# Antibody Recognition of a HicB-like Antitoxin Domain: A Case Study

The target was a HicB-like antitoxin domain from Enterobacterales; in toxin-antitoxin systems of this kind, HicB proteins neutralize HicA toxins. The binder was an antibody Fv, made of a VH and a VL chain. Structures and binding effects alike were predicted by computation, and none were measured.

Target: MLYPAFIEIDTDGTASGWFPDVDGCIFAGKDIDEACADAASAIRAHFEALVENELKIPAPKPMQEHIIANAAEYTGGQWAVINVDGNQVN

The site combined strands around Glu8, Asp10, Thr14 to Trp18 and Ile26 to Gly29 with a loop at Asp23 to Cys25, a helix running from Asp38 to Asn53, and the nearby Leu55 and Glu73. It was rich in acidic side chains, with apolar ground at Trp18, Ile26 and Leu55.

Starting design (VH, then VL): VH: QVHLVQSGSELKKPGASVKVSCKASGYTFTDSIMKWVRQAPGQGLEWMGWINPKIGLPAYAQGFTGRFVFSLDTSVDTAFLEISSLKTEDTGIYYCATAGGEELLRKGLDRFALDVWGRGTLVTVSS VL: QSVLTQPPSASGTPGQSVNISCSGSSSDTVIILVYWYQQLPGTAPKLLIYRNRKRPSGVPDRFSGSKSDTSASLAISGLRSEDEADYYCATLLGSKSELLFGGGTKLTVL

In silico complex, binder last:
Amino acid sequence: MLYPAFIEIDTDGTASGWFPDVDGCIFAGKDIDEACADAASAIRAHFEALVENELKIPAPKPMQEHIIANAAEYTGGQWAVINVDGNQVN
Amino acid sequence: QVHLVQSGSELKKPGASVKVSCKASGYTFTDSIMKWVRQAPGQGLEWMGWINPKIGLPAYAQGFTGRFVFSLDTSVDTAFLEISSLKTEDTGIYYCATAGGEELLRKGLDRFALDVWGRGTLVTVSS
Amino acid sequence: QSVLTQPPSASGTPGQSVNISCSGSSSDTVIILVYWYQQLPGTAPKLLIYRNRKRPSGVPDRFSGSKSDTSASLAISGLRSEDEADYYCATLLGSKSELLFGGGTKLTVL
Repeated sequence: MLYPAFIEIDTDGTASGWFPDVDGCIFAGKDIDEACADAASAIRAHFEALVENELKIPAPKPMQEHIIANAAEYTGGQWAVINVDGNQVN
Repeated sequence: QVHLVQSGSELKKPGASVKVSCKASGYTFTDSIMKWVRQAPGQGLEWMGWINPKIGLPAYAQGFTGRFVFSLDTSVDTAFLEISSLKTEDTGIYYCATAGGEELLRKGLDRFALDVWGRGTLVTVSS
Repeated sequence: QSVLTQPPSASGTPGQSVNISCSGSSSDTVIILVYWYQQLPGTAPKLLIYRNRKRPSGVPDRFSGSKSDTSASLAISGLRSEDEADYYCATLLGSKSELLFGGGTKLTVL
């Protein structure tokens, strides 16, 4: 399943972000490449914890729905899409 | 309004136990992680860790992995901090806090943006 | 061992500006996400700044945050007597499971 992630880059090149569909899942890195790697790791760890406790994995919404619902929060940054295979969480 | 109501002051002797409560209202209790912060007298803020009320999973900062236990009762929207084998250096104010002041923050945009705080519970440990 | 260092005190006069610094102590202390808290005497902390420079609703724009990869700064312009408080920076440790607070800065408004 494809999850949109919003990434902010500070003036010193460090990056951080969150998944609009996954409450409390944030990520960060020294640059955008590291932040994207951390995003993939963070969401997979989050979903593994949900599955281990028999909780539902949140479904992703289209990126455009988030932009329309809260346009002010999604300015000045970049979007990425993180692929999380629903079967990877054993 | 999001509110966190903490239990009253405690006076304890070394070796005893204490259980501090933090009752949440004004939001769905399982939607936001509960965080605990200590402040020793005349000292700064110290992160203790958090508990995820959706799954009941605690995480403890270094230095709080032994005598400190976070727990929940989701039937009454209440988080608990229990401290066993109390020492005099455990004296301080214990705060609960969550990200719940704005709907965007409460929905976990940033779980470390602690914009709603309890008033704190003073725990005094003296012989 | 990671440490955030703040000056123990700062001062200013009404109407002026003050900066409160927050510094990492080692090469392993990269500051990526920064939070600032105000603690008025006898009260619980209040969030001023999250994610380096964002203000919660109700925090006036005379409070602003900035950072580099080794340090952060809280700027307070138009200083008022009610700004007299303790100020704490905080950052995420590399695991993002722990928040590290600075030692705090006591701001006096003269």

Binder residues carry a VH or VL label and are numbered sequentially along each chain; unlabelled residues belong to the target. In the starting design, VL basic residues faced Glu8, Asp10, Asp12, Asp38 and Glu73, while VH placed mostly apolar side chains on Trp18, Ile26 and Leu55. Each variant was compared with the baseline, the best design so far. An edit joined the baseline only if its variant was predicted to bind better.

## 1. VL Ile32His, VL Lys54Arg, VL Lys96Met

In the baseline, VL Ile32 (CDR-L1) lay against Ala28 and Gly29. VL Lys54 (CDR-L2) formed salt bridges with Glu8 and Glu73, and VL Lys96 (CDR-L3) formed one with Asp38. With all three edits, predicted affinity decreased greatly, and the baseline stood. The model gave no reliable placement for the new side chains. One likely factor was VL Met96, which has no charge to offer Asp38.

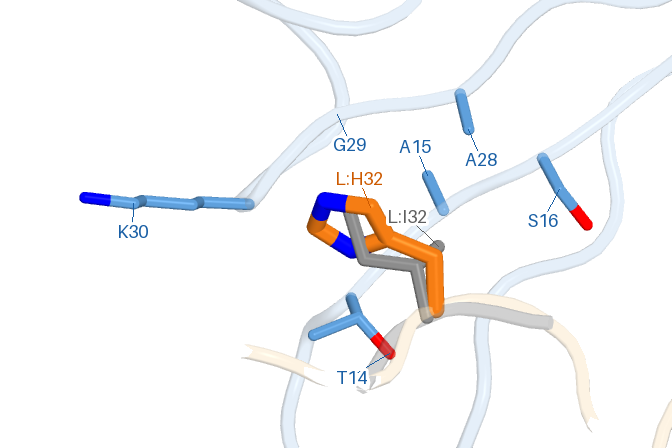
VL Ile32His near target residues Ala28 and Gly29, with the variant laid onto the earlier design's pose; the old side chain is gray, the new one orange and the target blue. Only one of the repeated predictions is pictured each time, with dashes for its possible hydrogen bonds; some don't hold up in repeat predictions, and the text doesn't count them.

## 2. VH Leu109Ile, VL Val30Ala, VL Leu92Arg

VH Leu109 (CDR-H3) packed against Trp18, and VL Val30 (CDR-L1) against Lys30. VL Leu92 (CDR-L3) made only slight contact with Ile26. This variant was predicted to impair binding, so the baseline was kept. Its new contacts could not be read with confidence. VL Arg92 probably suited its place poorly, since it brought a charge toward apolar Ile26, but the edits were not separated.

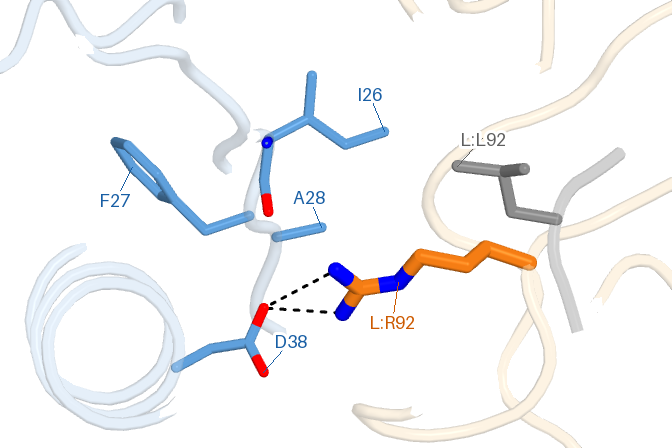
VL Leu92Arg, with target residues Ile26 and Asp38 among those drawn.

## 3. VL Ile32Asp, VL Arg51Tyr, VL Lys54Arg

VL Ile32 and VL Lys54 had the contacts described in the first variant. VL Arg51 (CDR-L2) was a hub: it formed a salt bridge with Glu8, hydrogen-bonded to Ser16 and packed on Trp18. A large predicted loss followed, leaving the baseline unchanged. No trustworthy arrangement emerged for the edited residues. The probable weakness was VL Asp32, an acidic group placed where an apolar side chain had rested on Ala28 and Gly29.

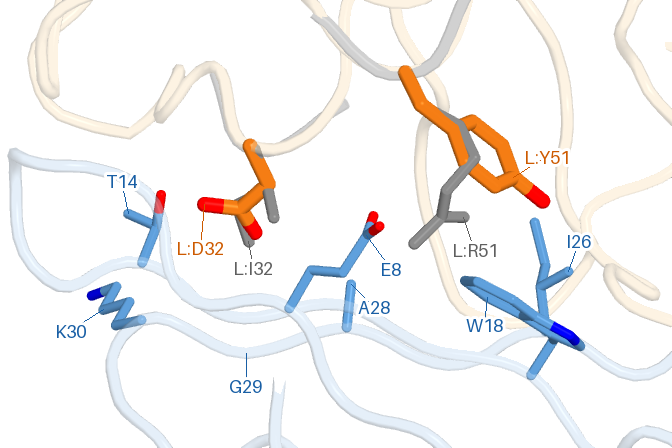
VL Arg51Tyr and VL Ile32Asp near target residues Glu8, Trp18 and Ala28, with the variant laid onto the earlier design's pose.

## 4. VH Lys54Met, VL Arg51Thr, VL Asn52Asp

VH Lys54 (CDR-H2) packed on Leu55, VL Arg51 held Glu8, Ser16 and Trp18, and VL Asn52 (CDR-L2) hydrogen-bonded to Asp10. Together the edits were predicted to impair binding severely, and none was carried forward. The modelled interface was too uncertain to show what replaced the old contacts. VL Asp52 may have been repelled by Asp10, as both are acidic.

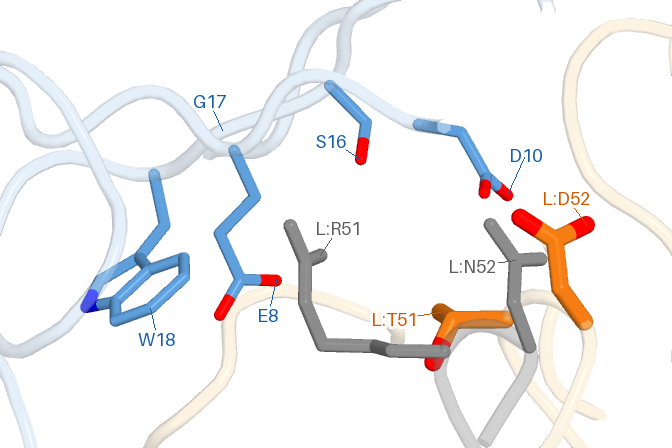
VL Arg51Thr and VL Asn52Asp near target residues Glu8, Asp10 and Trp18.

## 5. VL Lys54Glu, VL Leu92Pro

VL Lys54 bridged Glu8 and Glu73, whereas VL Leu92 only grazed Ile26. Predicted affinity decreased, and the baseline remained. Although the new contacts were unresolved, the charge reversal offered a plausible reason: VL Glu54 would face two acidic target residues. Any part played by VL Pro92 could not be separated.

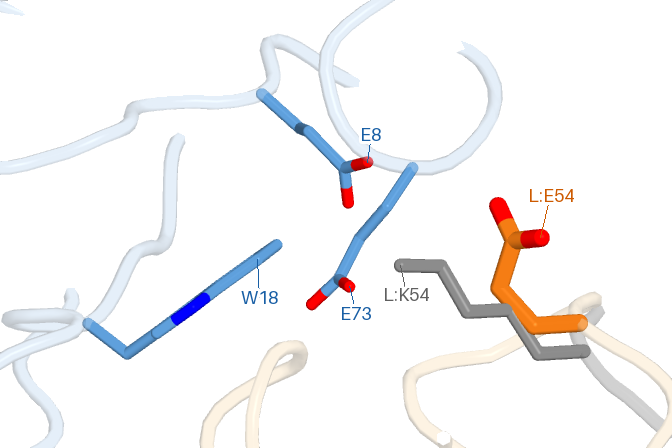
VL Lys54Glu near target residues Glu8 and Glu73.

## 6. VH Phe112Gln, VL Lys96Ala

VH Phe112 (CDR-H3) packed on Ile26, and VL Lys96 formed its salt bridge with Asp38. The pair brought a predicted loss, so neither edit was retained. The model did not place the replacements dependably. The polar side chain of VH Gln112 was probably a poorer partner for Ile26 than an aromatic ring, though VL Ala96 changed at the same time.

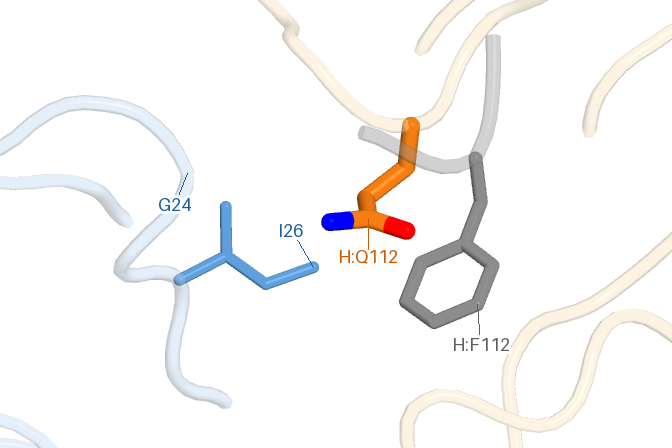
VH Phe112Gln near target residues Gly24 and Ile26.

## 7. VH Ile33Phe, VH Pro53Ala, VH Ala99Gly

None of the three original residues, in CDR-H1, CDR-H2 and CDR-H3 respectively, had a steady contact with the target. Predicted affinity increased, and all three edits entered the baseline. VH Phe33 now packed on Asp23 and Gly24, while VH Ala53 and VH Gly99 still had no steady contact. Elsewhere, VH Lys54 exchanged its packing on Leu55 for a salt bridge with Asp23, and VH Leu104 reached Trp18. The larger, aromatic VH Phe33 probably helped by covering the Asp23 loop, but the variant did not isolate it.

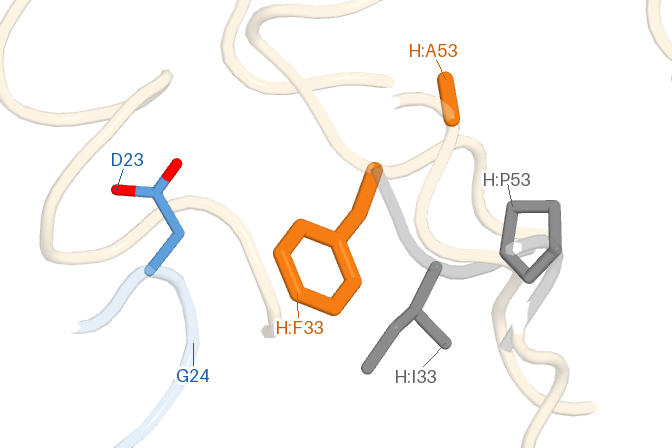
VH Ile33Phe and VH Pro53Ala near target residues Asp23 and Gly24.

## 8. VH Gly108Tyr, VL Ile32Lys, VL Arg53Gly

In the new baseline, VH Gly108 (CDR-H3) lightly touched Trp18 and Ile26. VL Ile32 packed on Thr14, Ala28 and Gly29, and VL Arg53 (CDR-L2) formed a salt bridge with Asp10. The combination was predicted to impair binding by a wide margin, and the baseline held. The new side chains had no dependable modelled position. VL Gly53 had no side chain with which to answer the charge of Asp10, a likely contributor.

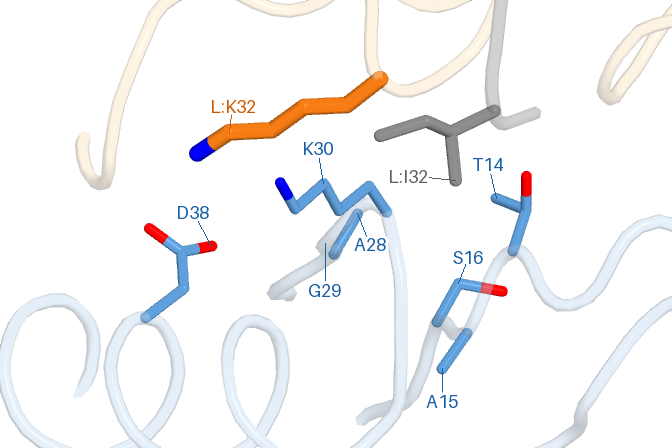
VL Ile32Lys near target residues Thr14, Ala28 and Gly29.

## 9. VH Gly108Val, VL Arg51Tyr

VH Gly108 again made only light contact with Trp18 and Ile26. VL Arg51 retained its salt bridge with Glu8, its hydrogen bonds to Ser16 and its packing on Trp18. The result was a large predicted loss, and the baseline did not change. The interface could not be modelled with confidence. Tyrosine is aromatic but lacks arginine's positive charge, so losing the attraction to Glu8 was a reasonable explanation.

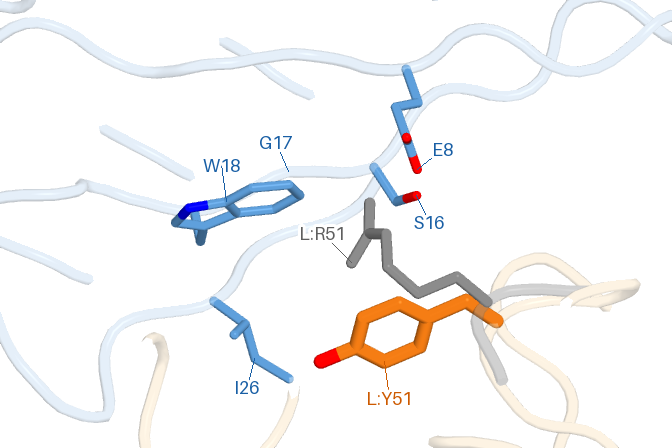
VL Arg51Tyr near target residues Glu8, Ser16 and Trp18.

## 10. VH Leu57Asn, VL Lys54Met

VH Leu57 (CDR-H2) packed on Asn53, and VL Lys54 now formed a salt bridge with Glu8 alone. Predicted affinity decreased sharply, and the edits were dropped. Neither new residue kept a steady contact. The pose also shifted, costing VH Phe33 its packing on Gly24 and both VH Lys54 and VL Lys96 their salt bridges. Loss of the positive charge at VL 54 may have contributed, but the wider shift hid the share of each edit.

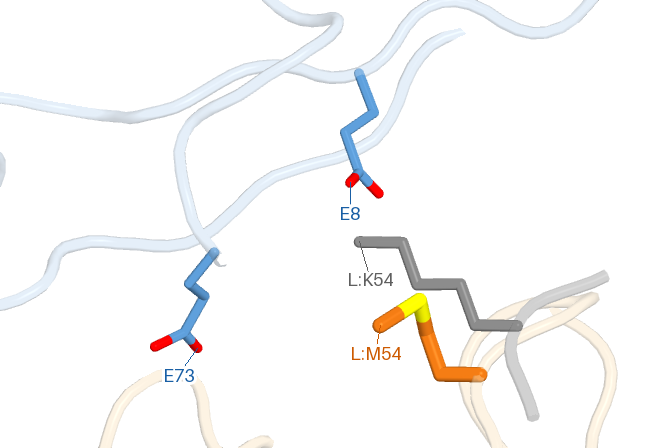
VL Lys54Met near target residues Glu8 and Glu73.

## 11. VH Ile55Val, VL Arg51Asn

VH Ile55 (CDR-H2) packed on Leu55, while VL Arg51 served as the hub on Glu8, Ser16 and Trp18. The variant was predicted to impair binding, and the baseline survived. VH Val55 still packed on Leu55, but VL Asn51 kept only a faint contact with Glu8. VH Leu104 also lost Trp18 and Glu73. Asparagine is shorter than arginine and uncharged, which probably explained the thinner contact at VL 51.

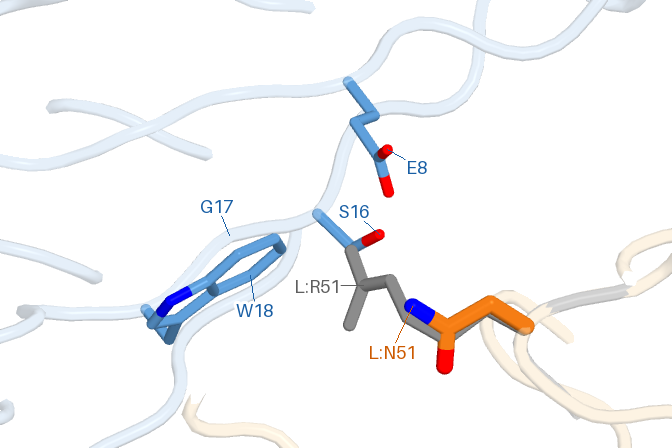
VL Arg51Asn near target residues Glu8, Ser16 and Trp18.

## 12. VH Phe33Trp, VL Leu33Ile, VL Asn52Ser

VH Phe33 packed on Asp23 and Gly24, VL Leu33 (CDR-L1) on Ser16, and VL Asn52 hydrogen-bonded to Asp10. A large predicted loss resulted, and the baseline stayed in place. VH Trp33 touched Gly24 but no longer Asp23; VL Ile33 kept Ser16; VL Ser52 barely reached Asp10. VH Arg111 gained a salt bridge with Asp23, yet VH Lys54 lost its own. The shorter VL Ser52 may have weakened the hold on Asp10, though the contacts did not fully explain so large a drop.

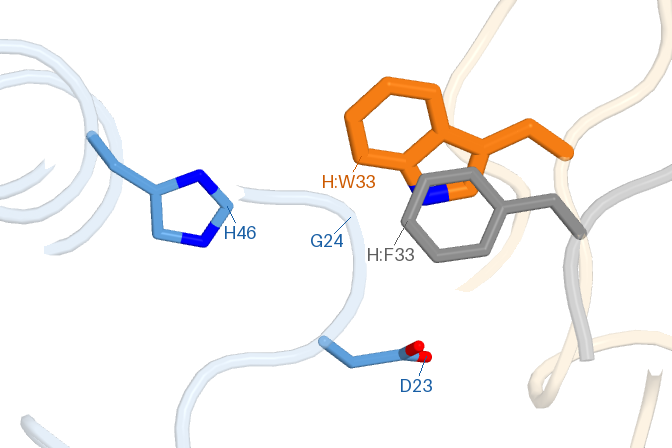
VH Phe33Trp near target residues Asp23, Gly24 and His46.

## 13. VH Lys107Ser, VL Leu92Val

VH Lys107 (CDR-H3) barely met Asp23 and Gly24, and VL Leu92 made slight contact with Ile26. Here the predicted gain was large, and both edits joined the baseline. The backbone of VH Ser107 hydrogen-bonded to Glu73, and VL Val92 packed on Ile26. The pose shifted: VH Leu57 now packed on Ala49, Leu50 and Leu55, while VH Lys54 lost its salt bridge and VH Leu104 its contacts with Trp18 and Glu73. The broader apolar contact around VH Leu57 was a likely source of the gain, which could not be assigned to either edit.

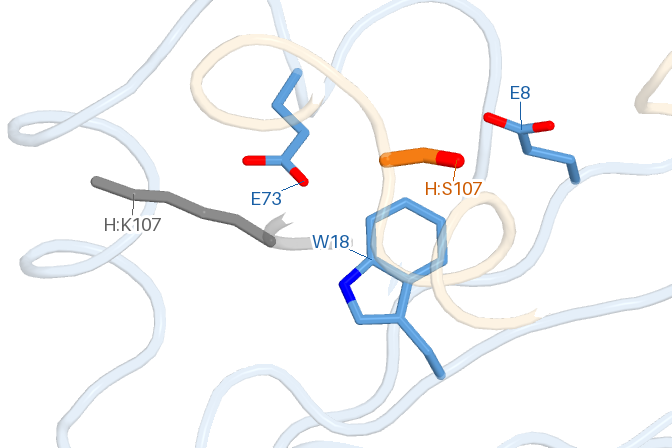
VH Lys107Ser near target residues Trp18 and Glu73, with the old binder laid onto the new pose.

## 14. VH Phe33Asp, VL Ser97Leu

VH Phe33 packed on Asp23 and Gly24, and VL Ser97 (CDR-L3) touched Gly24 and Ile26 only lightly. Binding was predicted to be far weaker, so the baseline was left alone. Neither replacement held a steady contact. After a shift in pose, VL Lys54 regained salt bridges with Glu8 and Glu73, but VH Arg111 lost its salt bridge with Asp23, and VH Leu109 its packing on Ser16 and Gly17. VH Asp33 was probably unwelcome beside Asp23, where like charges repel.

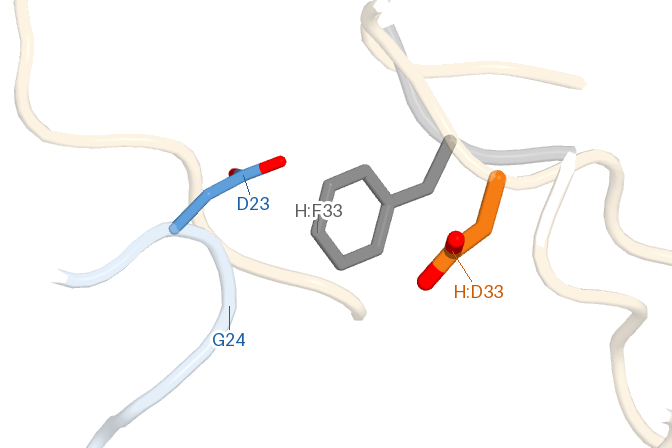
VH Phe33Asp near target residues Asp23 and Gly24.

## 15. VH Ser107His, VH Gly108Pro, VL Ser97Asn

The backbone of VH Ser107 hydrogen-bonded to Glu73. VH Gly108 lightly touched Trp18, Ile26 and Glu73, and VL Ser97 grazed Gly24 and Ile26. The three edits were predicted to improve binding, and all were carried forward. VH His107 packed on Trp18, VH Pro108 packed on Trp18 and Glu73, and the side chain of VL Asn97 hydrogen-bonded to the backbone of Ile26. VL Arg51 lost its salt bridge with Glu8. The added ring contacts on Trp18 plausibly outweighed that loss, although the edits were not tested apart.

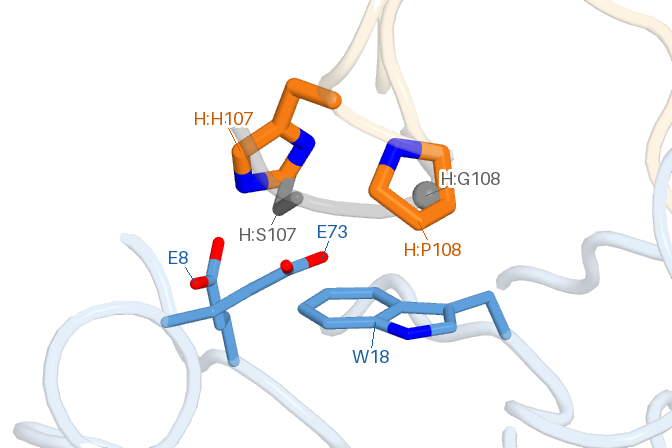
VH Ser107His and VH Gly108Pro near target residues Trp18 and Glu73.

## 16. VH Pro58Asn, VH Pro108Ile

VH Pro58 (CDR-H2) barely touched Asn53, whereas VH Pro108 packed on Trp18 and Glu73. Predicted affinity decreased greatly, and the baseline was retained. VH Asn58 had no steady contact, and VH Ile108 kept Trp18 but not Glu73. VL Arg51 regained its salt bridge with Glu8, while VH Trp50 lost Gly24 and VH Leu109 lost Ser16. Isoleucine is apolar too, but lacks proline's rigid ring, which may have mattered; the contacts alone did not account for the size of the loss.

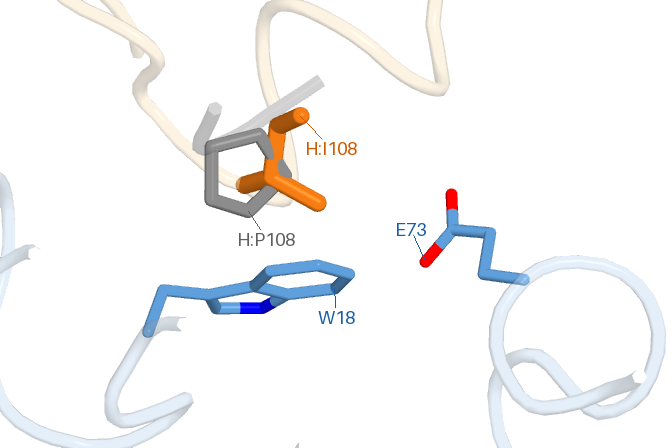
VH Pro108Ile near target residues Trp18 and Glu73.

## The final design

The best design overall was the fifteenth variant, which also contained the edits kept from the seventh and thirteenth. It was predicted to bind far better than the starting design.

Final design (VH, then VL): VH: QVHLVQSGSELKKPGASVKVSCKASGYTFTDSFMKWVRQAPGQGLEWMGWINAKIGLPAYAQGFTGRFVFSLDTSVDTAFLEISSLKTEDTGIYYCATGGGEELLRHPLDRFALDVWGRGTLVTVSS VL: QSVLTQPPSASGTPGQSVNISCSGSSSDTVIILVYWYQQLPGTAPKLLIYRNRKRPSGVPDRFSGSKSDTSASLAISGLRSEDEADYYCATVLGSKNELLFGGGTKLTVL

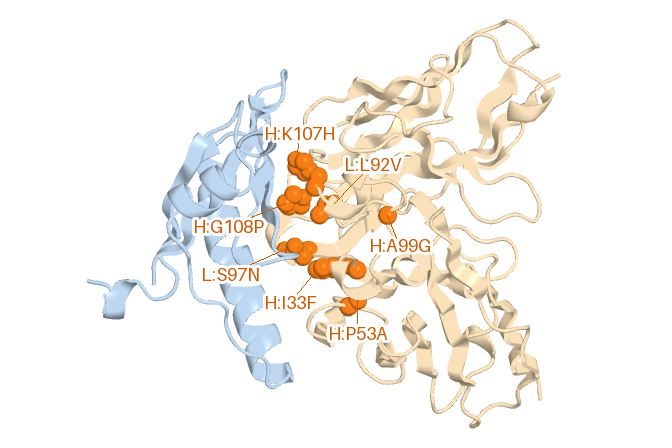
The whole final complex, with the target pale blue, the binder pale orange and the side chains that differ from the start shown as orange spheres.

## What this target wanted from a binder

The predictions favored an apolar and aromatic VH surface. VH Phe33 covered Asp23 and Gly24, and the variants with Trp or Asp there lost. VH Ile55 and VH Leu57 packed around Leu55, while VH His107, VH Pro108 and VH Leu109 gathered on Trp18. At VH 108, variants with Tyr, Val or Ile all fared worse, so bulk alone was not enough. VH Phe112 and VL Val92 met Ile26, where apolar side chains were favored.

The acidic strand called for basic or hydrogen-bonding VL partners. VL Asn52 and VL Arg53 held Asp10, VL Lys67 held Asp10 and Asp12, and VH Arg111 paired with Asp23. VL Ile32 lay on Thr14, Ala28 and Gly29, and every variant with a polar or charged residue there lost. VL Asn97 added a side-chain hydrogen bond to the backbone of Ile26.

Every variant that replaced VL Arg51, VL Lys54 or VL Lys96 also lost, although the final design no longer showed their salt bridges, so their importance remained uncertain. The predictions advised against placing acidic side chains near Glu8, Asp10, Asp23 or Glu73, and against polar or charged ones over the apolar patches. Because every variant combined edits, these were preferences of position and chemistry, not proven effects of single residues.